Changes to a minibinder against a CdiI immunity protein

The target is a CdiI immunity protein domain-containing protein from Enterobacteriaceae.

Target sequence: MINKFLDHLMAAYFNQDYDLFGETIEEVMEEYLKCEGPEHAKGLIEDCNNFINRNEDVELEFLNLYRFDFDPSLWGITAKQFLTMISAQACRYLDAEK

Starting binder: SMRELALEFKRRFEAKLIDEGIYEEAEGLGEGPTEEERERITERIYELAAEAYEEIVEEEAKKELDELEKRQLRFLARIAIYRARFIAQELLQ

Co-folded model of the target and the binder:
């Protein structure tokens, strides 16, 4: 599985019931990081970076893989912005764990 | 809370994976398990996740649940399924 950490985040946390964890992307990410821990944070950062750098059309590829879980446009952001946001938050989580 | 439920599931599921020797069995397959071995171990991983989930549901249902609590338990089932999928992918690829 190429994007196993990102796939897990999207399927388990960013689905139609995400509001059980929080009202914002940042709140849901906080719960994800607390529940899954540093291994998932590291894997997610790598997956997000690879996704952005390896796909010619990040928006289309994100839609193809995750459209049934989460649509960033409903939040007024692009998929690239979403991936950048969650990666940055995971980095901050790892820094705080030191 | 949803975090507490997710963490409790994770603790129980991990304990079951250890107690049932899943990590040792997967390691013992070596390079590239057969399709039958992959299916057998995958099925067992999902069974252990279901057991951990059912234990939590049984304990939570000892009292009457409101609609939010019911929704949280249904969502926990999703977490259990996807956590099992993640573990199977990690161990059998």
């Amino acid at each position: 599985m190429i994007n196993k950490f990102l796939d897990h985040l999207m399927a388990a946390y960013f689905n139609q019931d995400y509001d059980l964890f929080g009202e914002t992307i940042e709140e849901v990410m906080e719960e994800y990081l607390k529940c899954e821990g540093p291994e998932h944070a590291k894997g997610l950062i790598e997956d997000c970076n690879n996704f952005i750098n390896r796909n010619e059309d990040v928006e289309l590829e994100f839609l193809n893989l995750y459209r049934f879980d989460f649509d960033p446009s409903l939040w007024g952001i692009t998929a690239k912005q979403f991936l950048t946001m969650i990666s940055a938050q995971a980095c901050r989580y790892l820094d705080a764990e030191k | 809370s949803m975090r507490e439920l997710a963490l409790e599931f994770k603790r129980r599921f991990e304990a079951k994976l250890i107690d049932e020797g899943i990590y040792e069995e997967a390691e013992g397959l070596g390079e590239g398990p057969t399709e039958e071995e992959r299916e057998r171990i995958t099925e067992r991983i999902y069974e252990l996740a279901a057991e951990a989930y059912e234990e939590i549901v049984e304990e939570e249902a000892k009292k009457e649940l409101d609609e939010l609590e019911k929704r949280q338990l249904r969502f926990l089932a999703r977490i259990a399924i996807y956590r099992a999928r993640f573990i199977a992918q990690e161990l059998l690829q």

All structures and shifts in binding described here are computed predictions, not measurements.

1. What happens when the starting binder takes Arg3 to Asn and Arg78 to Asn? Prediction: The mutant is expected to bind worse. The arginines, on helices 1 and 4, form salt bridges with the target's Glu31 and Asp17 respectively. Short, neutral asparagine cannot replace either pairing, a plausible cause, although the mutant has no reliable placement to inspect.

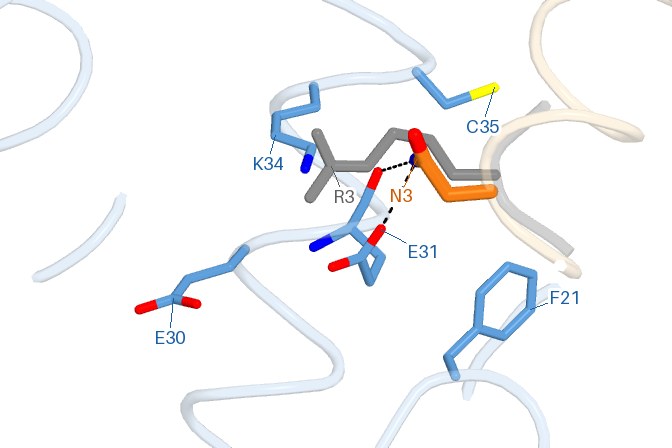
Arg3 to Asn near the target's Glu31, Lys34 and Cys35, with the old side chain gray, the new one orange and target residues blue. Each close-up shows one of several predicted models, with close polar atoms joined by dashes; the text counts only contacts that most of the models share.

2. How do Lys10 to Gly, Tyr82 to Phe and Phe86 to Leu fare together? Prediction: A large predicted loss, with no dependable bound structure. In the starting binder, Lys10 hydrogen-bonds to the target backbone at Cys35 and Glu36, Tyr82 covers target Ala11 and Ala12, and Phe86 sits among target Lys4, Phe5, His8 and His40. Any of these sites could suffer.

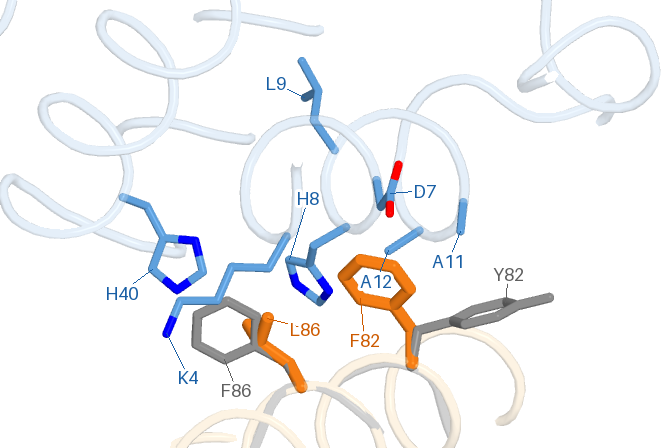
Tyr82 to Phe and Phe86 to Leu, overlaid on the earlier pose near target His8, Ala11 and Ala12.

3. What about Phe75 to Leu with Phe86 to Ser? Prediction: The calculation strongly disfavors the pair and cannot place the mutant with confidence. Helix 4 gives up two aromatic rings, one lying against target Asn15, Asp17, Leu20 and Phe21, the other beside target Phe5 and His8. Small, polar serine probably leaves the latter patch uncovered.

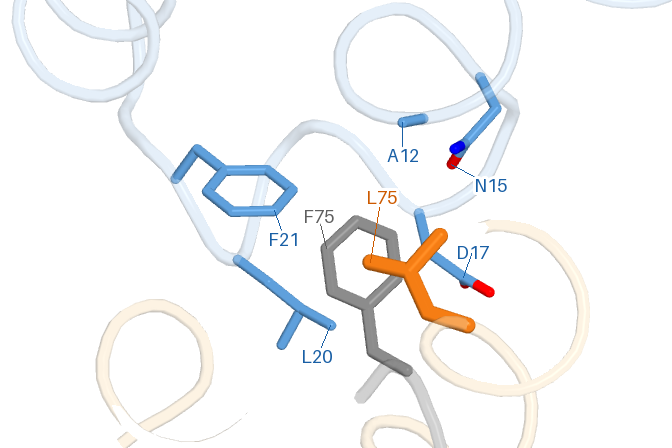
Phe75 to Leu beside target Asn15, Asp17, Leu20 and Phe21.

4. What follows from Leu7 to Glu, Lys10 to Met and Gln89 to Ile? Prediction: Binding is predicted to worsen, and the geometry is uncertain. Originally Leu7 touches target Cys35, Lys10 hydrogen-bonds to the adjacent target backbone, and Gln89 meets target Met1. Adding an acid while removing a positive hydrogen-bond donor may be a poor match near target Glu36.

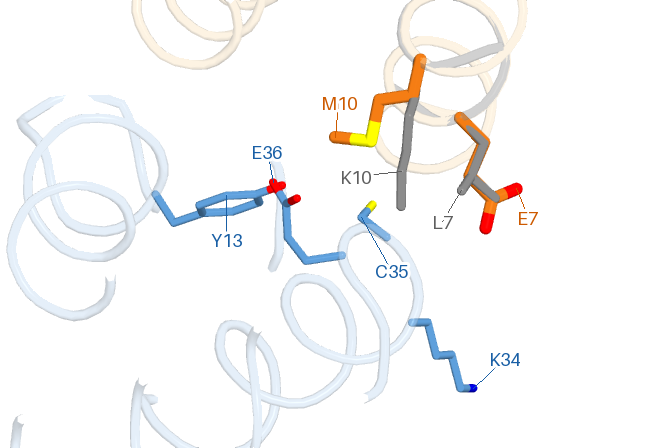
Leu7 to Glu and Lys10 to Met near target Cys35 and Glu36.

5. How does the binder respond to Arg71 to Glu and Gln89 to Ile? Prediction: It is predicted to bind far worse, with no settled position. Arg71 forms salt bridges with target Asp17 and Asp19, so glutamate probably turns attraction into repulsion. The change beside target Met1 may also contribute.

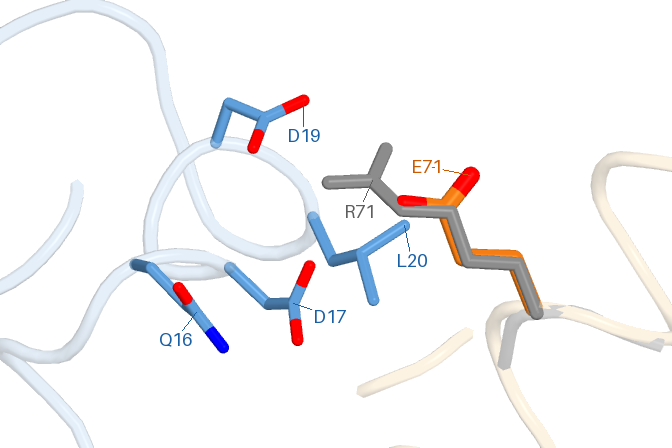
Arg71 to Glu, overlaid on the earlier pose near target Asp17 and Asp19.

6. What do Lys10 to Tyr and Phe86 to Leu do? Prediction: They bring a large predicted loss, so the starting design remains the running best. No trustworthy complex emerges. Tyrosine may miss lysine's hydrogen bonds to the target backbone, while leucine lacks a flat ring to set against target Phe5, His8 and His40.

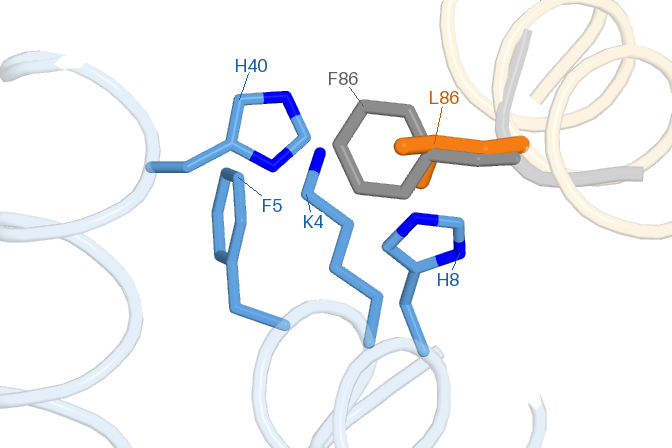
Phe86 to Leu among target Lys4, Phe5, His8 and His40.

7. What comes of Tyr82 to Ala and Arg83 to His? Prediction: This mutant is favored by the calculation and becomes the running best. Ala82 still touches target Ala12 but leaves Ala11. His83 exchanges a salt bridge with target Glu36 for a hydrogen bond and rests against target His8, while the binder's Lys10 takes over the salt bridge. Smaller side chains may seat helix 4 more comfortably, though neither change is tested alone.

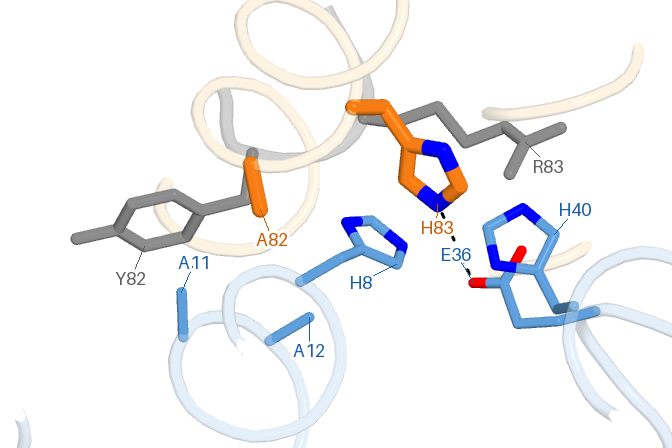
Tyr82 to Ala and Arg83 to His near target His8, Ala12 and Glu36.

8. What is the effect of Met2 to Gln with Ile79 to Gly? Prediction: Computed binding is about the same, and neither change is kept. Gln2 lies against target Leu20 and Phe21 as methionine does. Gly79 loses isoleucine's contact with target Phe21, and the binder's His83 loses its contacts too, but new packing of Phe75 against target Ala12 and Tyr13 may compensate.

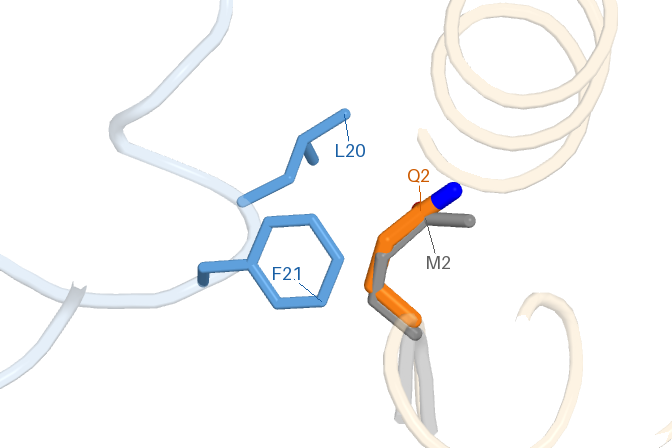
Met2 to Gln beside target Leu20 and Phe21.

9. How about Met2 to Phe, Arg71 to Lys and Ala82 to Arg? Prediction: The trio is heavily disfavored by the calculation, leaving the binding arrangement unresolved. Arginine may crowd the spot where Ala82 meets target Ala12. Lysine may also span target Asp17 and Asp19 less well than Arg71, and a rigid ring might fit poorly against target Leu20 and Phe21.

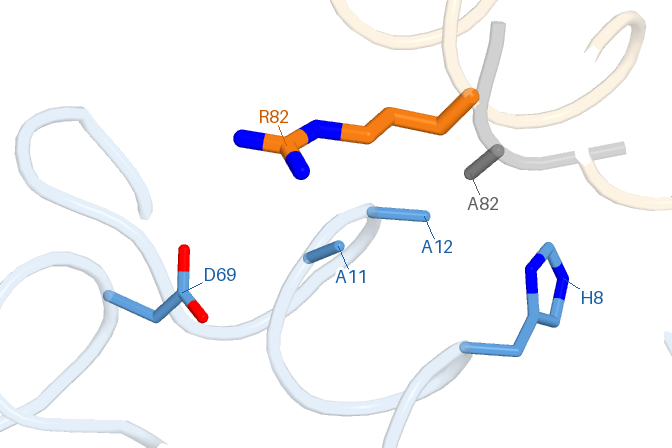
Ala82 to Arg near target His8, Ala11 and Ala12.

10. What happens with Leu7 to Tyr and Phe86 to Leu? Prediction: The mutant is predicted to bind much worse and has no reliable placement. Tyrosine adds bulk where Leu7 meets target Cys35. Phe86 to Leu again accompanies a large loss, suggesting that the ring matters beside target Phe5, His8 and His40.

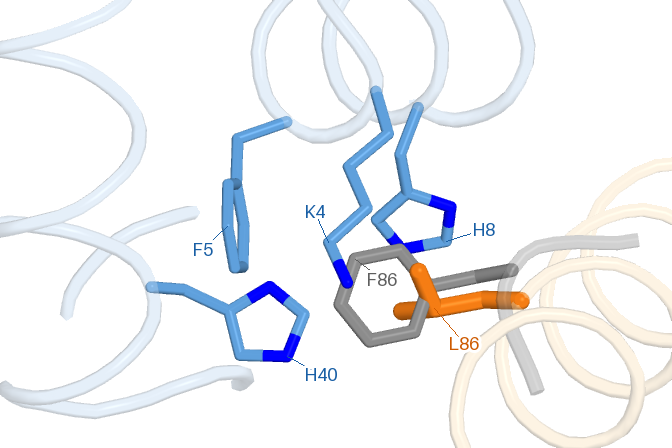
Phe86 to Leu facing target Lys4, Phe5, His8 and His40.

11. How do Arg11 to Ala, Thr42 to Ser and Phe75 to Ala fare? Prediction: A large predicted gain carries all three into the running best. Binder positions 11 and 42 make no lasting target contact before or after. Ala75 gives up the ring's broad packing and only grazes target Asp17 and Leu20, while the binder's Gln72 now reaches that leucine. Less bulk may let the helix settle, but the contacts do not readily explain so large a gain.

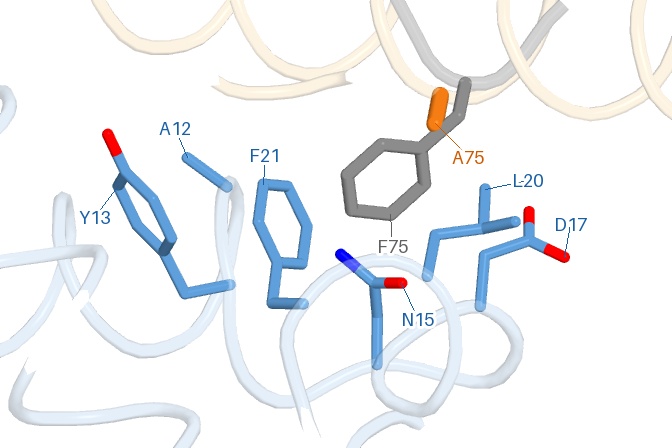
Phe75 to Ala near target Asp17, Leu20 and Phe21.

12. What do Arg3 to Lys and Arg74 to Lys bring? Prediction: The calculation strongly disfavors them. Lys3 keeps contact with target Cys35 but loses the salt bridge to target Glu31, and Lys74 loses the one to target Asp17. Since charge is conserved, arginine's reach and forked tip probably matter at one or both positions.

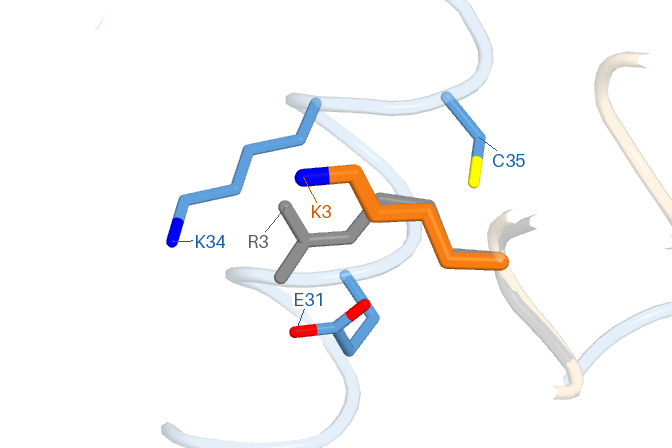
Arg3 to Lys beside target Glu31, Lys34 and Cys35.

13. What results from Leu7 to Gly with His83 to Leu? Prediction: Binding is expected to be far worse. Gly7 no longer touches target Cys35, and the binder's Lys10 loses its hydrogen bond to that residue's backbone. Glycine may also loosen helix 1. Leu83 still rests on target His8 but cannot hydrogen-bond to it or to target Glu36, and a greasy group may suit these polar neighbors poorly.

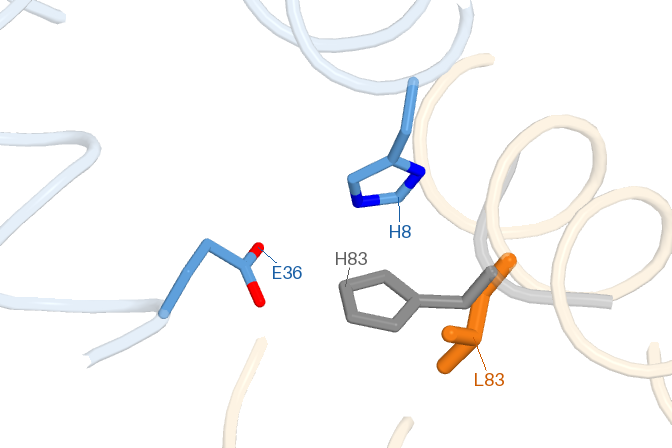
His83 to Leu near target His8 and Glu36.

14. What about Arg78 to Lys with His83 to Ser? Prediction: The mutant is predicted to bind better and takes over as the running best. Lys78 keeps the salt bridge to target Asp17 while leaving target Asn15 and Gln16. Ser83 only brushes target His8, so histidine's hydrogen bonds appear dispensable. The binder's Ala75 and Ala82 gain packing against target Asp17 and Ala11 respectively, consistent with a closer fit of helix 4.

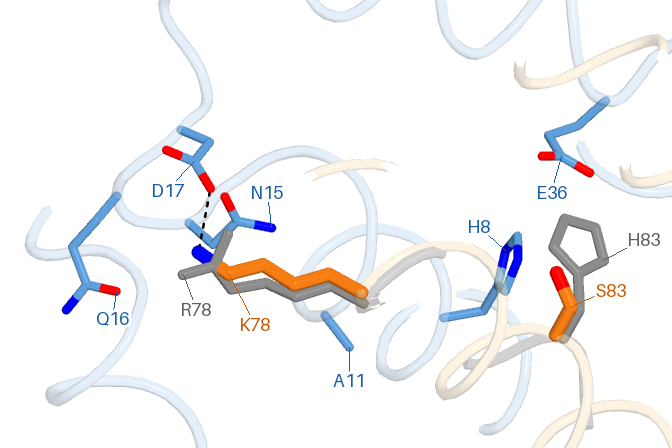
Arg78 to Lys and His83 to Ser with target His8, Asp17 and Glu36.

15. What follows from Ala6 to Val and Glu90 to Leu? Prediction: A predicted gain, and both join the running best. Val6 keeps contact with target Cys35 and extends to target Phe21. Leu90 lies against target Lys4, which glutamate scarcely reaches, and the binder's Ile79 picks up target Ala12. Added nonpolar packing from either change could account for the result.

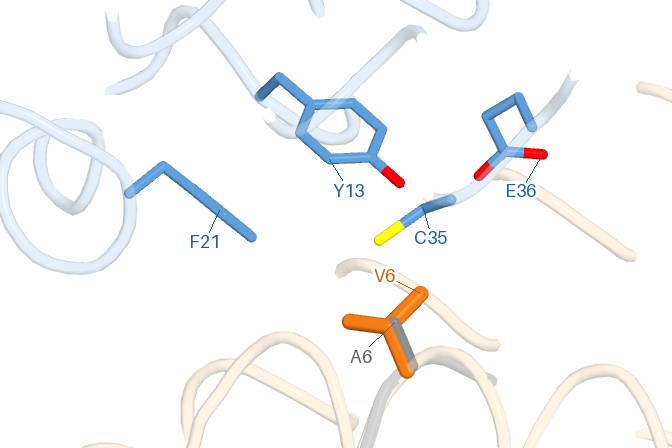
Ala6 to Val near target Phe21 and Cys35.

16. How does the binder respond to Ile79 to Val and Phe86 to Tyr? Prediction: Computed binding is essentially unchanged, so the running best stands. Tyr86 retains phenylalanine's contacts with target Lys4, Phe5, His8 and His40, suggesting that either ring serves. Val79 only skims target Ala12 and Phe21, whereas isoleucine presses against target Ala12 and Tyr13.

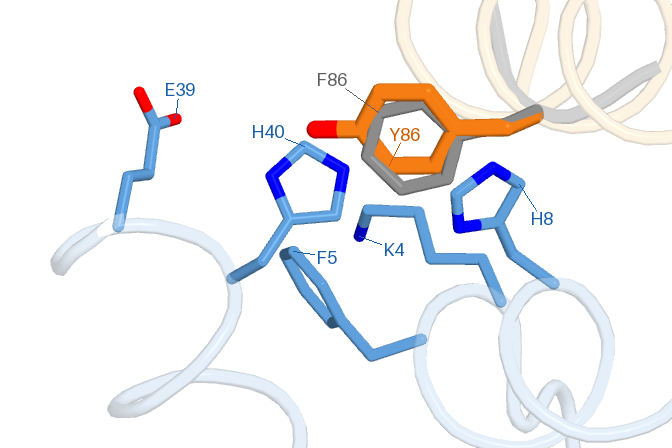
Phe86 to Tyr among target Lys4, Phe5, His8 and His40.

17. What comes of Lys10 to Leu, Phe86 to Leu and Leu90 to Ile? Prediction: A large predicted loss, without a credible bound arrangement. Leu10 cannot form lysine's salt bridge with target Glu36, binder position 86 again loses its ring, and Ile90 alters the shape facing target Lys4. The first two seem the likelier causes.

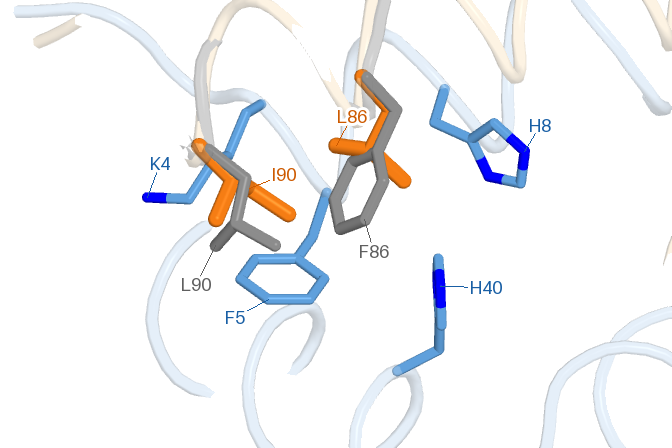
Phe86 to Leu and Leu90 to Ile, overlaid on the earlier pose near target Lys4, Phe5 and His8.

The best design overall is mutant 15, which has a confidently modelled interface and is predicted to bind far better than the start. It carries Ala6 to Val, Arg11 to Ala, Thr42 to Ser, Phe75 to Ala, Arg78 to Lys, Tyr82 to Ala, Arg83 to Ser and Glu90 to Leu.

Final binder: SMRELVLEFKARFEAKLIDEGIYEEAEGLGEGPTEEERERISERIYELAAEAYEEIVEEEAKKELDELEKRQLRALAKIAIASARFIAQLLLQ

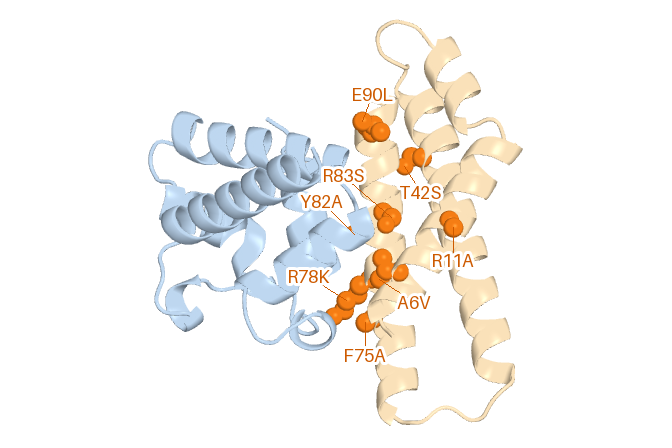
The final complex, with the target pale blue, the binder pale orange and side chains that differ from the start as orange spheres.

The predictions favor a binder whose helices 1 and 4 meet the target's acids with positive side chains: Arg3 for target Glu31, Lys10 for target Glu36, Arg71 for target Asp17 and Asp19, and lysine or arginine at 78 for target Asp17. They also favor an aromatic ring at binder position 86, against target Phe5, His8 and His40. Moderate nonpolar side chains complete the interface, with Val6 and Leu7 over target Cys35 and Leu90 along target Lys4. Small residues suit binder positions 75, 82 and 83, while 79 appears tolerant.

The calculation disfavors mutants that remove or reverse those positive charges, replace the arginines at binder positions 3, 71 and 74 with lysine, or put leucine or serine at 86. The same holds for arginine at 82 and for glycine, glutamate or tyrosine at 7. Because every mutant combines changes, these preferences for individual positions remain inferences.